Client: My target is a Nif11 domain-containing protein from Cyanophyceae, possibly just one domain of it, and my binder is a nanobody.

Target: MSDATRLTLEEIQSYQELFKDYPEALDALDLINESDGDLIESANLLAAEAGIEISSRKGEDKDVNILDKLAQKCRSVICDDDFMDDLMSGLLTAGVATLTVSGQIPQAVATPVVIYLTKKGVKIWCQSN

Starting nanobody: EVQLVESGGGVVQPGRSLRLSCAASGFSVRIYPMHWVRQAPGKGLEWIGYILRKGTTEYNPSLKSLVTISRDDSTNTLYLQMNSLRAEDTAIYYCAKGEGILPGDDPLAGIDYWGKGTLVTVSS

Folding the sequences together gives this model.
């Protein structure tokens, strides 16, 4: 498992400052913090709260984690040049806003998806998916 | 190790109130959906309700006026308050940890861990 799916406390605090004016993002980060930085577990919990039926039962689908599944639902938005440029330039708040407006995934899961893509490398993710 | 230990069961007179507790360990009751479920003698499981991470509760419509679910994050404890108890409320009461919430028909489908249960007997 790569570091792309787990945040350190320092990373969480840094994102909390970045998203200080974004209540949904702060809620997601609070859950991530209480889950010891685990983006996958946090995304599973957030997706379930939003009513998304995802195969989340302790890696029943070990080939594809929930972050990849959610990103795939938004692939046309994520793999757009403007979105990729935003993330590579560090404009994560713009990325969260764009996914939220797209309506393809619940707002609640947009923050962990954007953070994951940033840590994974959004261009790399798009080339492999 | 996830553990759920219910307490507070016993014999109670009709019309009285009773509060059940569930001490949780191995996880935080704050972040997972937490459920109460009961099973009357010779009957199937009956979902009572749940409390979600953000404090929202939902209840079985047939029990909604009877019960209140709450939790204490600092002691990692879940509670079930039951009022105006009737003989038909005699059952084993289970605390349960959810993994997720499925909208609609089957709130039990998201439960991954169960307590041992505590017996409540409502009798004259």
């Amino acid at each position: 498992m790569s570091d792309a799916t787990r945040l350190t406390l320092e990373e969480i605090q840094s994102y909390q400052e970045l998203f200080k004016d974004y209540p949904e993002a702060l809620d997601a980060l609070d859950l991530i913090n209480e889950s010891d930085g685990d983006l996958i577990e946090s995304a599973n919990l957030l997706a379930a709260e939003a009513g998304i039926e995802i195969s989340s039962r302790k890696g029943e689908d070990k080939d594809v984690n929930i972050l990849d599944k959610l990103a795939q639902k938004c692939r046309s938005v994520i793999c757009d040049d403007d979105f990729m440029d935003d993330l590579m330039s560090g404009l994560l708040t713009a990325g969260v806003a764009t996914l939220t407006v797209s309506g393809q995934i619940p707002q609640a899961v947009a923050t962990p998806v954007v953070i994951y893509l940033t840590k994974k490398g959004v261009k790399i993710w798009c080339q492999s998916n | 190790e996830v553990q759920l230990v219910e307490s507070g069961g016993g014999v109670v007179q009709p019309g009285r109130s009773l509060r059940l507790s569930c001490a949780a360990s191995g996880f935080s009751v704050r972040i997972y959906p937490m459920h109460w479920v009961r099973q009357a003698p010779g009957k199937g499981l009956e979902w009572i309700g749940y409390i979600l991470r953000k404090g929202t509760t939902e209840y079985n419509p047939s029990l909604k006026s009877l019960v209140t679910i709450s939790r204490d994050d600092s002691t990692n404890t879940l509670y079930l308050q039951m009022n105006s108890l009737r003989a038909e409320d005699t059952a084993i009461y289970y605390c349960a940890k959810g993994e997720g919430i499925l909208p609609g028909d089957d709130p039990l489908a998201g439960i991954d861990y169960w307590g041992k249960g505590t017996l409540v007997t409502v009798s004259s």

Where does the nanobody sit?

Consultant: On a helical surface where the target's acidic Asp27, Glu34, Glu41 and Glu49 accompany the nonpolar Leu31 and Leu45. Every structure and binding effect here is computed, not measured. Numbering is sequential along each chain, with no antibody scheme. Each step is made from, and compared with, the best design so far, called the reference.

Client: True or false: with Arg53Tyr, predicted binding falls below the reference.

Consultant: True, far below. The binder's Arg53, in CDR2, forms salt bridges with target Asp27 and Glu49 and rests against Leu31. With tyrosine, no reliable binding arrangement emerges, plausibly because a neutral ring cannot replace those charge pairs.

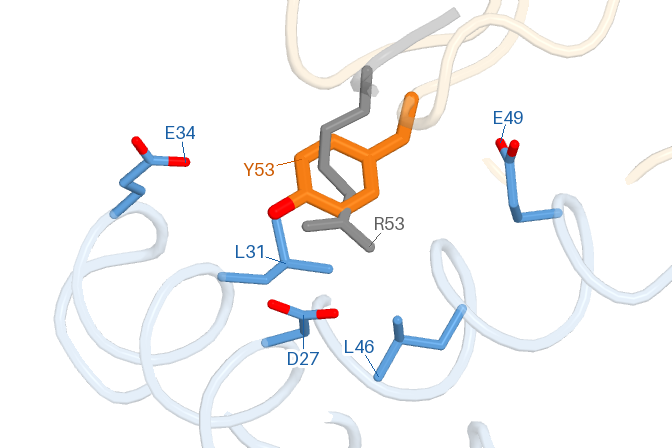
Arg53Tyr, with the old side chain gray, the new one orange, and target Asp27, Leu31, Glu34, Leu46 and Glu49 blue. Dashes in these pictures mark polar contacts in a single prediction; the text counts only contacts that most of the models share.

Client: Would Arg30Ile with Tyr32Glu count as affinity maturation?

Consultant: No, predicted affinity erodes sharply. In CDR1, Arg30 pairs with target Glu34, while Tyr32 hydrogen-bonds to target Glu41 and lies against Leu45. The variant cannot be placed with confidence. Losing a salt bridge and adding an acid near Glu41 could both contribute.

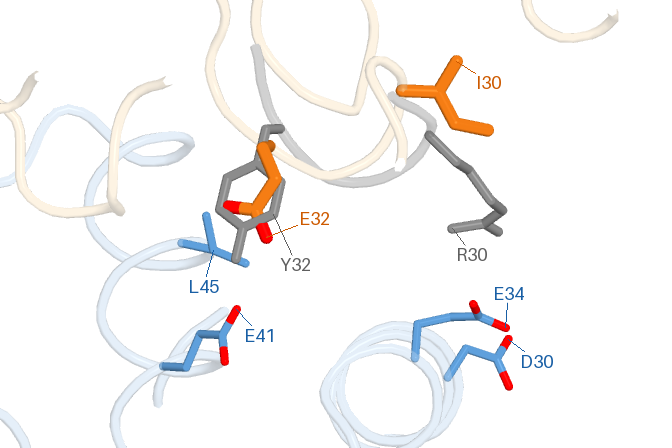
Arg30Ile and Tyr32Glu near target Asp30, Glu34, Glu41 and Leu45.

Client: Does Glu99Asn with Pro103Asn bring stronger binding?

Consultant: Yes, stronger binding is predicted, and both CDR3 substitutions enter the reference. Binder position 99 trades a faint contact with target Lys58 for one with Leu45. Position 103, previously without a steady partner, grazes target Ser56. Such light contacts explain little, though shedding a negative charge may suit this acidic site.

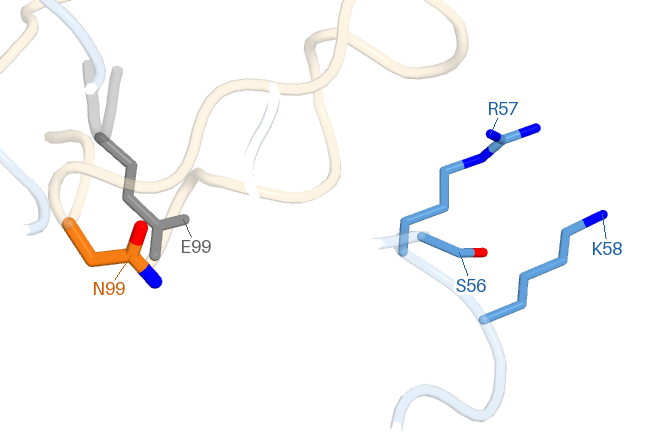
Glu99Asn near target Ser56, Arg57 and Lys58.

Client: Before I order Tyr32Val with Gly104Pro, does the pair hurt binding?

Consultant: Yes, modelled binding suffers badly, and no convincing complex forms. Valine lacks tyrosine's hydroxyl and ring for engaging target Glu41 and Leu45. Proline restricts the CDR3 backbone where glycine brushes target Glu53. Either could be responsible.

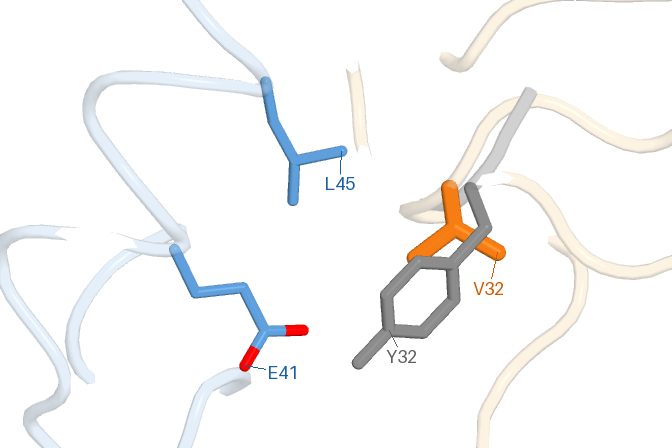
Tyr32Val beside target Glu41 and Leu45.

Client: I am working through a panel: does Tyr32His with Gly100Tyr make the binder stick better?

Consultant: No, predicted binding stays roughly level, so the reference stands. Binder His32 keeps the hydrogen bond to target Glu41 but loses tyrosine's packing. In CDR3, Tyr100 settles against target Asn44 and Leu45, which glycine only skims, and the binder shifts. A gain may be offsetting a loss.

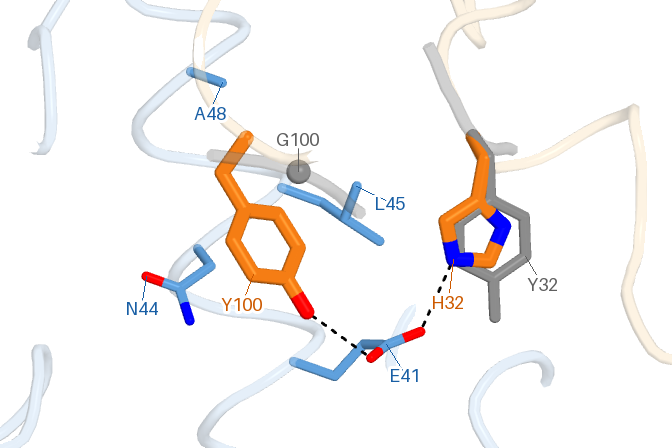
Tyr32His and Gly100Tyr with target Glu41, Asn44, Leu45 and Ala48.

Client: True or false: with Pro33Ser, the binder is expected to hold less well.

Consultant: True, predicted binding is much weaker. Pro33 in CDR1 leans on target Leu45, and the serine variant has no dependable placement. A small polar side chain probably makes a poor partner for leucine.

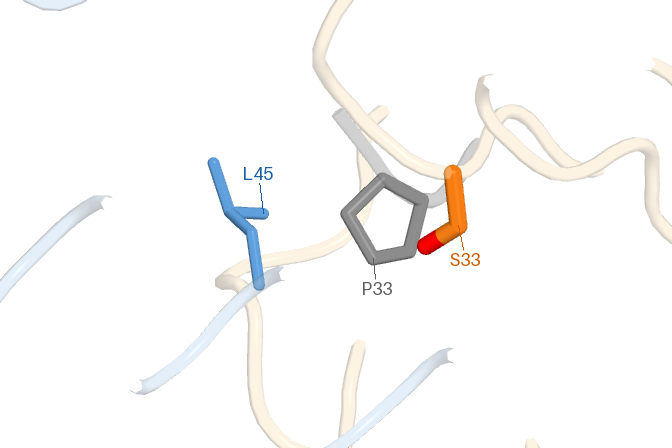
Pro33Ser beside target Leu45.

Client: Would Gly100Val be an affinity-maturing substitution?

Consultant: No, it erodes computed affinity. The binder's glycine lightly touches target Asn44, Leu45 and Ala48. Valine packs against Asn44, but binder Leu102 loses its contact with target Ala48, suggesting that the branched side chain disturbs how CDR3 lies.

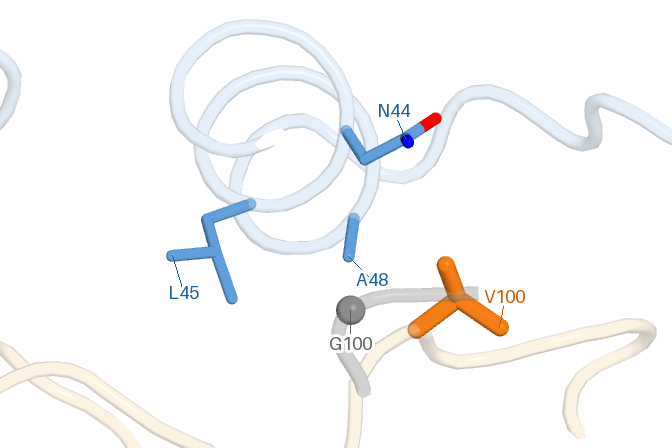
Gly100Val with target Asn44, Leu45 and Ala48.

Client: Does Gly104Lys with Leu108Phe give stronger binding than the reference?

Consultant: Yes, predicted binding strengthens, and both are carried forward. Where glycine only brushes target Glu53, Lys104 makes a hydrogen bond to it involving the backbone, and its charge may suit the acidic surroundings. Binder position 108, also in CDR3, has no steady target contact before or after. Lysine offers the more visible explanation, but this step does not separate the two.

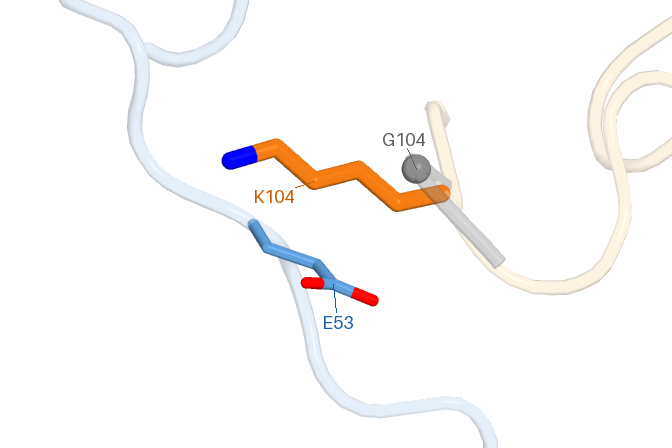
Gly104Lys beside target Glu53.

Client: Before Pro33Ile goes on the order sheet, does it hurt binding?

Consultant: No, it is predicted to help, and it joins the reference. Both side chains sit against target Leu45, so the contacts alone do not explain the gain. Isoleucine may fit that nonpolar surface more snugly.

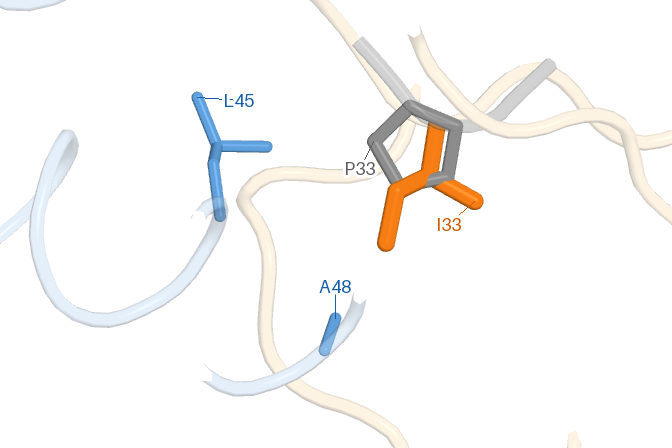
Pro33Ile with target Leu45 and Ala48.

Client: In your view, does Ile33Phe with Lys104Tyr make the binder stick better?

Consultant: No, modelled binding gets worse. Binder Phe33 reaches beyond target Leu45 to Ala48 and Glu49, while Tyr104 retains lysine's backbone hydrogen bond and packing with target Glu53. The phenylalanine may be too bulky, or the lost positive charge may matter. Touching more residues need not mean fitting better.

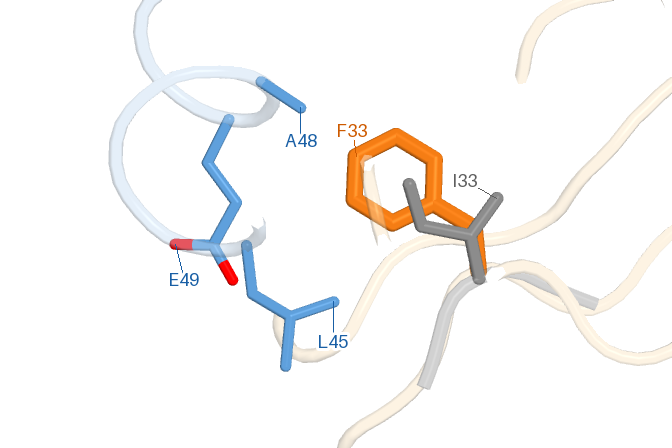
Ile33Phe with target Leu45, Ala48 and Glu49.

Client: True or false: Gly100Asn with Leu102Trp leaves predicted binding short of the reference.

Consultant: True, it is expected to bind less well. Binder Asn100 presses on target Asn44 and Leu45, which glycine only skims. Position 102 exchanges packing on target Ala48 for a hydrogen bond between its backbone and that of target Ile54. Elsewhere, binder Leu52 and Arg53 gain contacts with target Glu49 and Leu45, respectively, but binder Tyr32 comes off Leu45. That rearrangement may cost more than it returns.

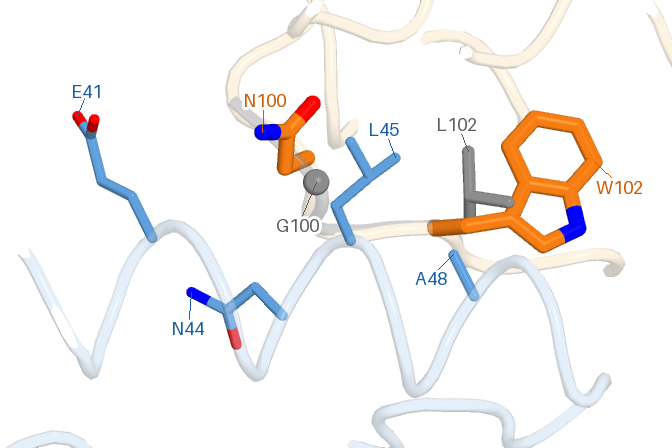
Gly100Asn and Leu102Trp with target Glu41, Asn44, Leu45 and Ala48.

Client: Would Ile101Ser mature affinity?

Consultant: No, predicted affinity declines. This CDR3 isoleucine grazes target Asn44 and Ile54, and serine grazes Asn44 and Ser55. These marginal contacts leave the loss unexplained, although isoleucine might help support the loop.

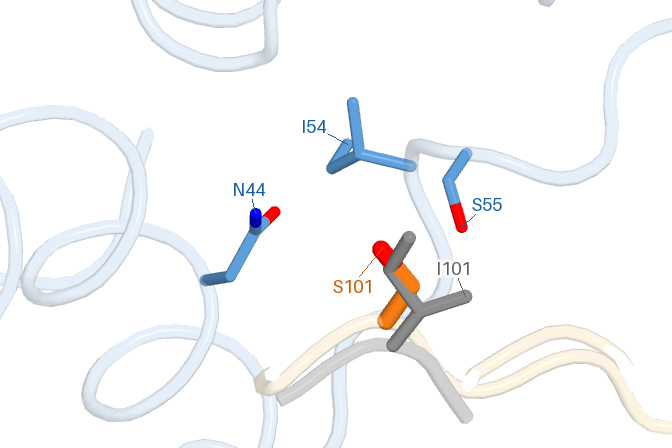
Ile101Ser near target Asn44, Ile54 and Ser55.

Client: Does Arg53Ala bring about stronger binding?

Consultant: No, computed binding weakens greatly. Alanine loses the salt bridges to target Asp27 and Glu49 and the packing on Leu31, keeping only a trace of contact with Glu49. Binder Lys54 also gives up Asp27 and, along with binder Leu52, contacts Glu49. Together with the tyrosine result, this suggests that arginine's charge and reach anchor CDR2.

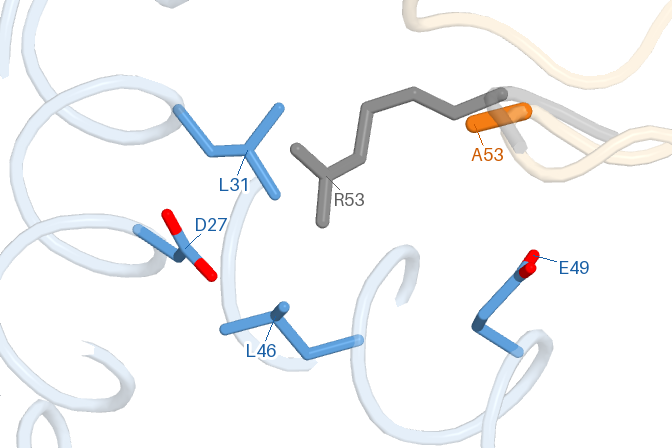
Arg53Ala with target Asp27, Leu31, Leu46 and Glu49.

Client: Before I order Tyr32Asp with Lys54Tyr, is there a cost to binding?

Consultant: Yes, a heavy predicted cost, with no trustworthy docked structure. Aspartate replaces the ring that meets target Glu41 and Leu45 with a short acid, while Tyr54 cannot keep lysine's salt bridge to target Asp27. Both make the binder more negative against an acidic surface, a likely liability, though their shares are unknown.

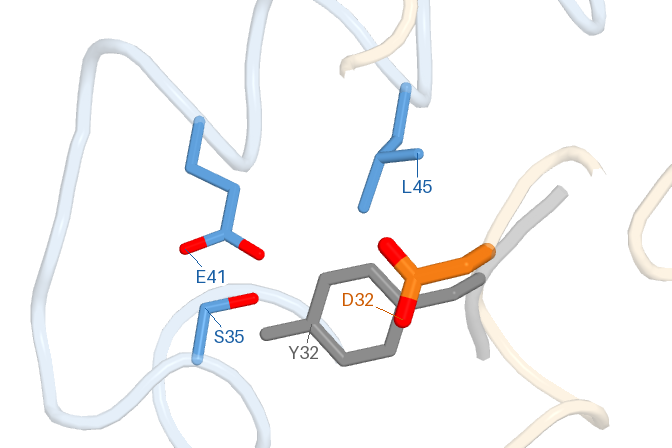
Tyr32Asp near target Ser35, Glu41 and Leu45.

Client: For my panel, does Leu102Phe with Asn103Pro improve the binder's grip?

Consultant: No, it makes predicted binding worse. Binder Phe102 still rests on target Ala48, and restoring Pro103 moves a faint contact from target Glu53 to Ile54. Binder Ile33, however, loses its packing against target Leu45, so these CDR3 changes may unsettle CDR1's fit.

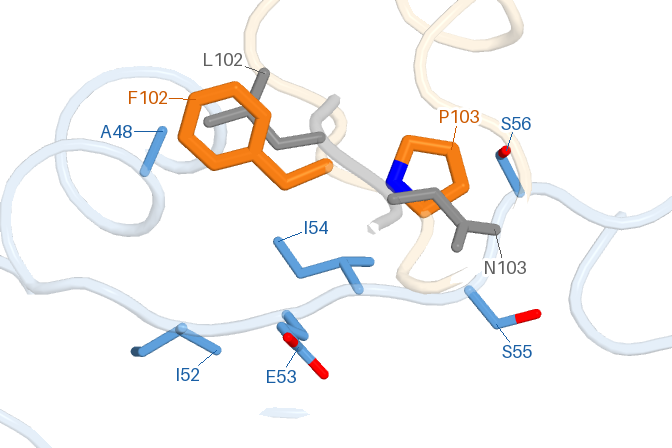
Leu102Phe and Asn103Pro with target Ala48 and the stretch from Ile52 to Ser56.

Client: True or false: with Asn99His, modelled binding drops below the reference.

Consultant: True, it is predicted to bind less well. Either binder residue only skims target Glu41, Asn44 and Leu45, so the contacts offer no explanation.

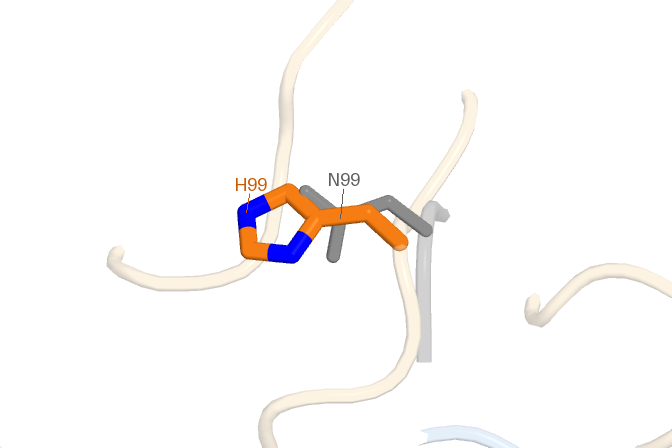
Asn99His, with no target residue close enough to be drawn.

Client: Which design comes out best overall?

Consultant: The one carrying Pro33Ile, Glu99Asn, Pro103Asn, Gly104Lys and Leu108Phe. Its predicted binding is far better than the start's, with moderate confidence in the modelled interface.

Its sequence is: EVQLVESGGGVVQPGRSLRLSCAASGFSVRIYIMHWVRQAPGKGLEWIGYILRKGTTEYNPSLKSLVTISRDDSTNTLYLQMNSLRAEDTAIYYCAKGNGILNKDDPFAGIDYWGKGTLVTVSS

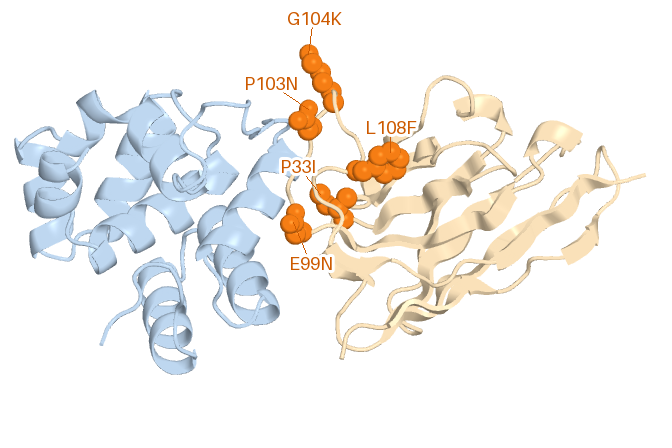
The whole final complex, with the target pale blue, the binder pale orange and side chains that differ from the start as orange spheres.

Client: What does this target want from a binder?

Consultant: The predictions favor positive side chains facing its acids: binder Arg30 at target Glu34, binder Arg53 between target Asp27 and Glu49, and binder Lys54 at Asp27. The evidence is clearest for Arg53, the only one of these changed alone.

They also favor well-fitted nonpolar packing. Binder Ile31 lies on target Leu31, while binder Tyr32 and Ile33 share target Leu45, with the tyrosine also hydrogen-bonding to Glu41. Position 33 does best with a medium-sized hydrophobic residue. In CDR3, the preferred design keeps Asn99, Gly100 and Ile101, with Leu102 on target Ala48 and Lys104 at target Glu53.

The predictions argue against tyrosine or alanine at binder position 53, serine at 33 or 101, valine at 100 and histidine at 99. Acids or valine at 32 and large rings at 33 or 102 also look unfavorable, though they appear only in paired substitutions. New contacts tend not to pay when they displace existing packing on the target's Leu45 or Ala48.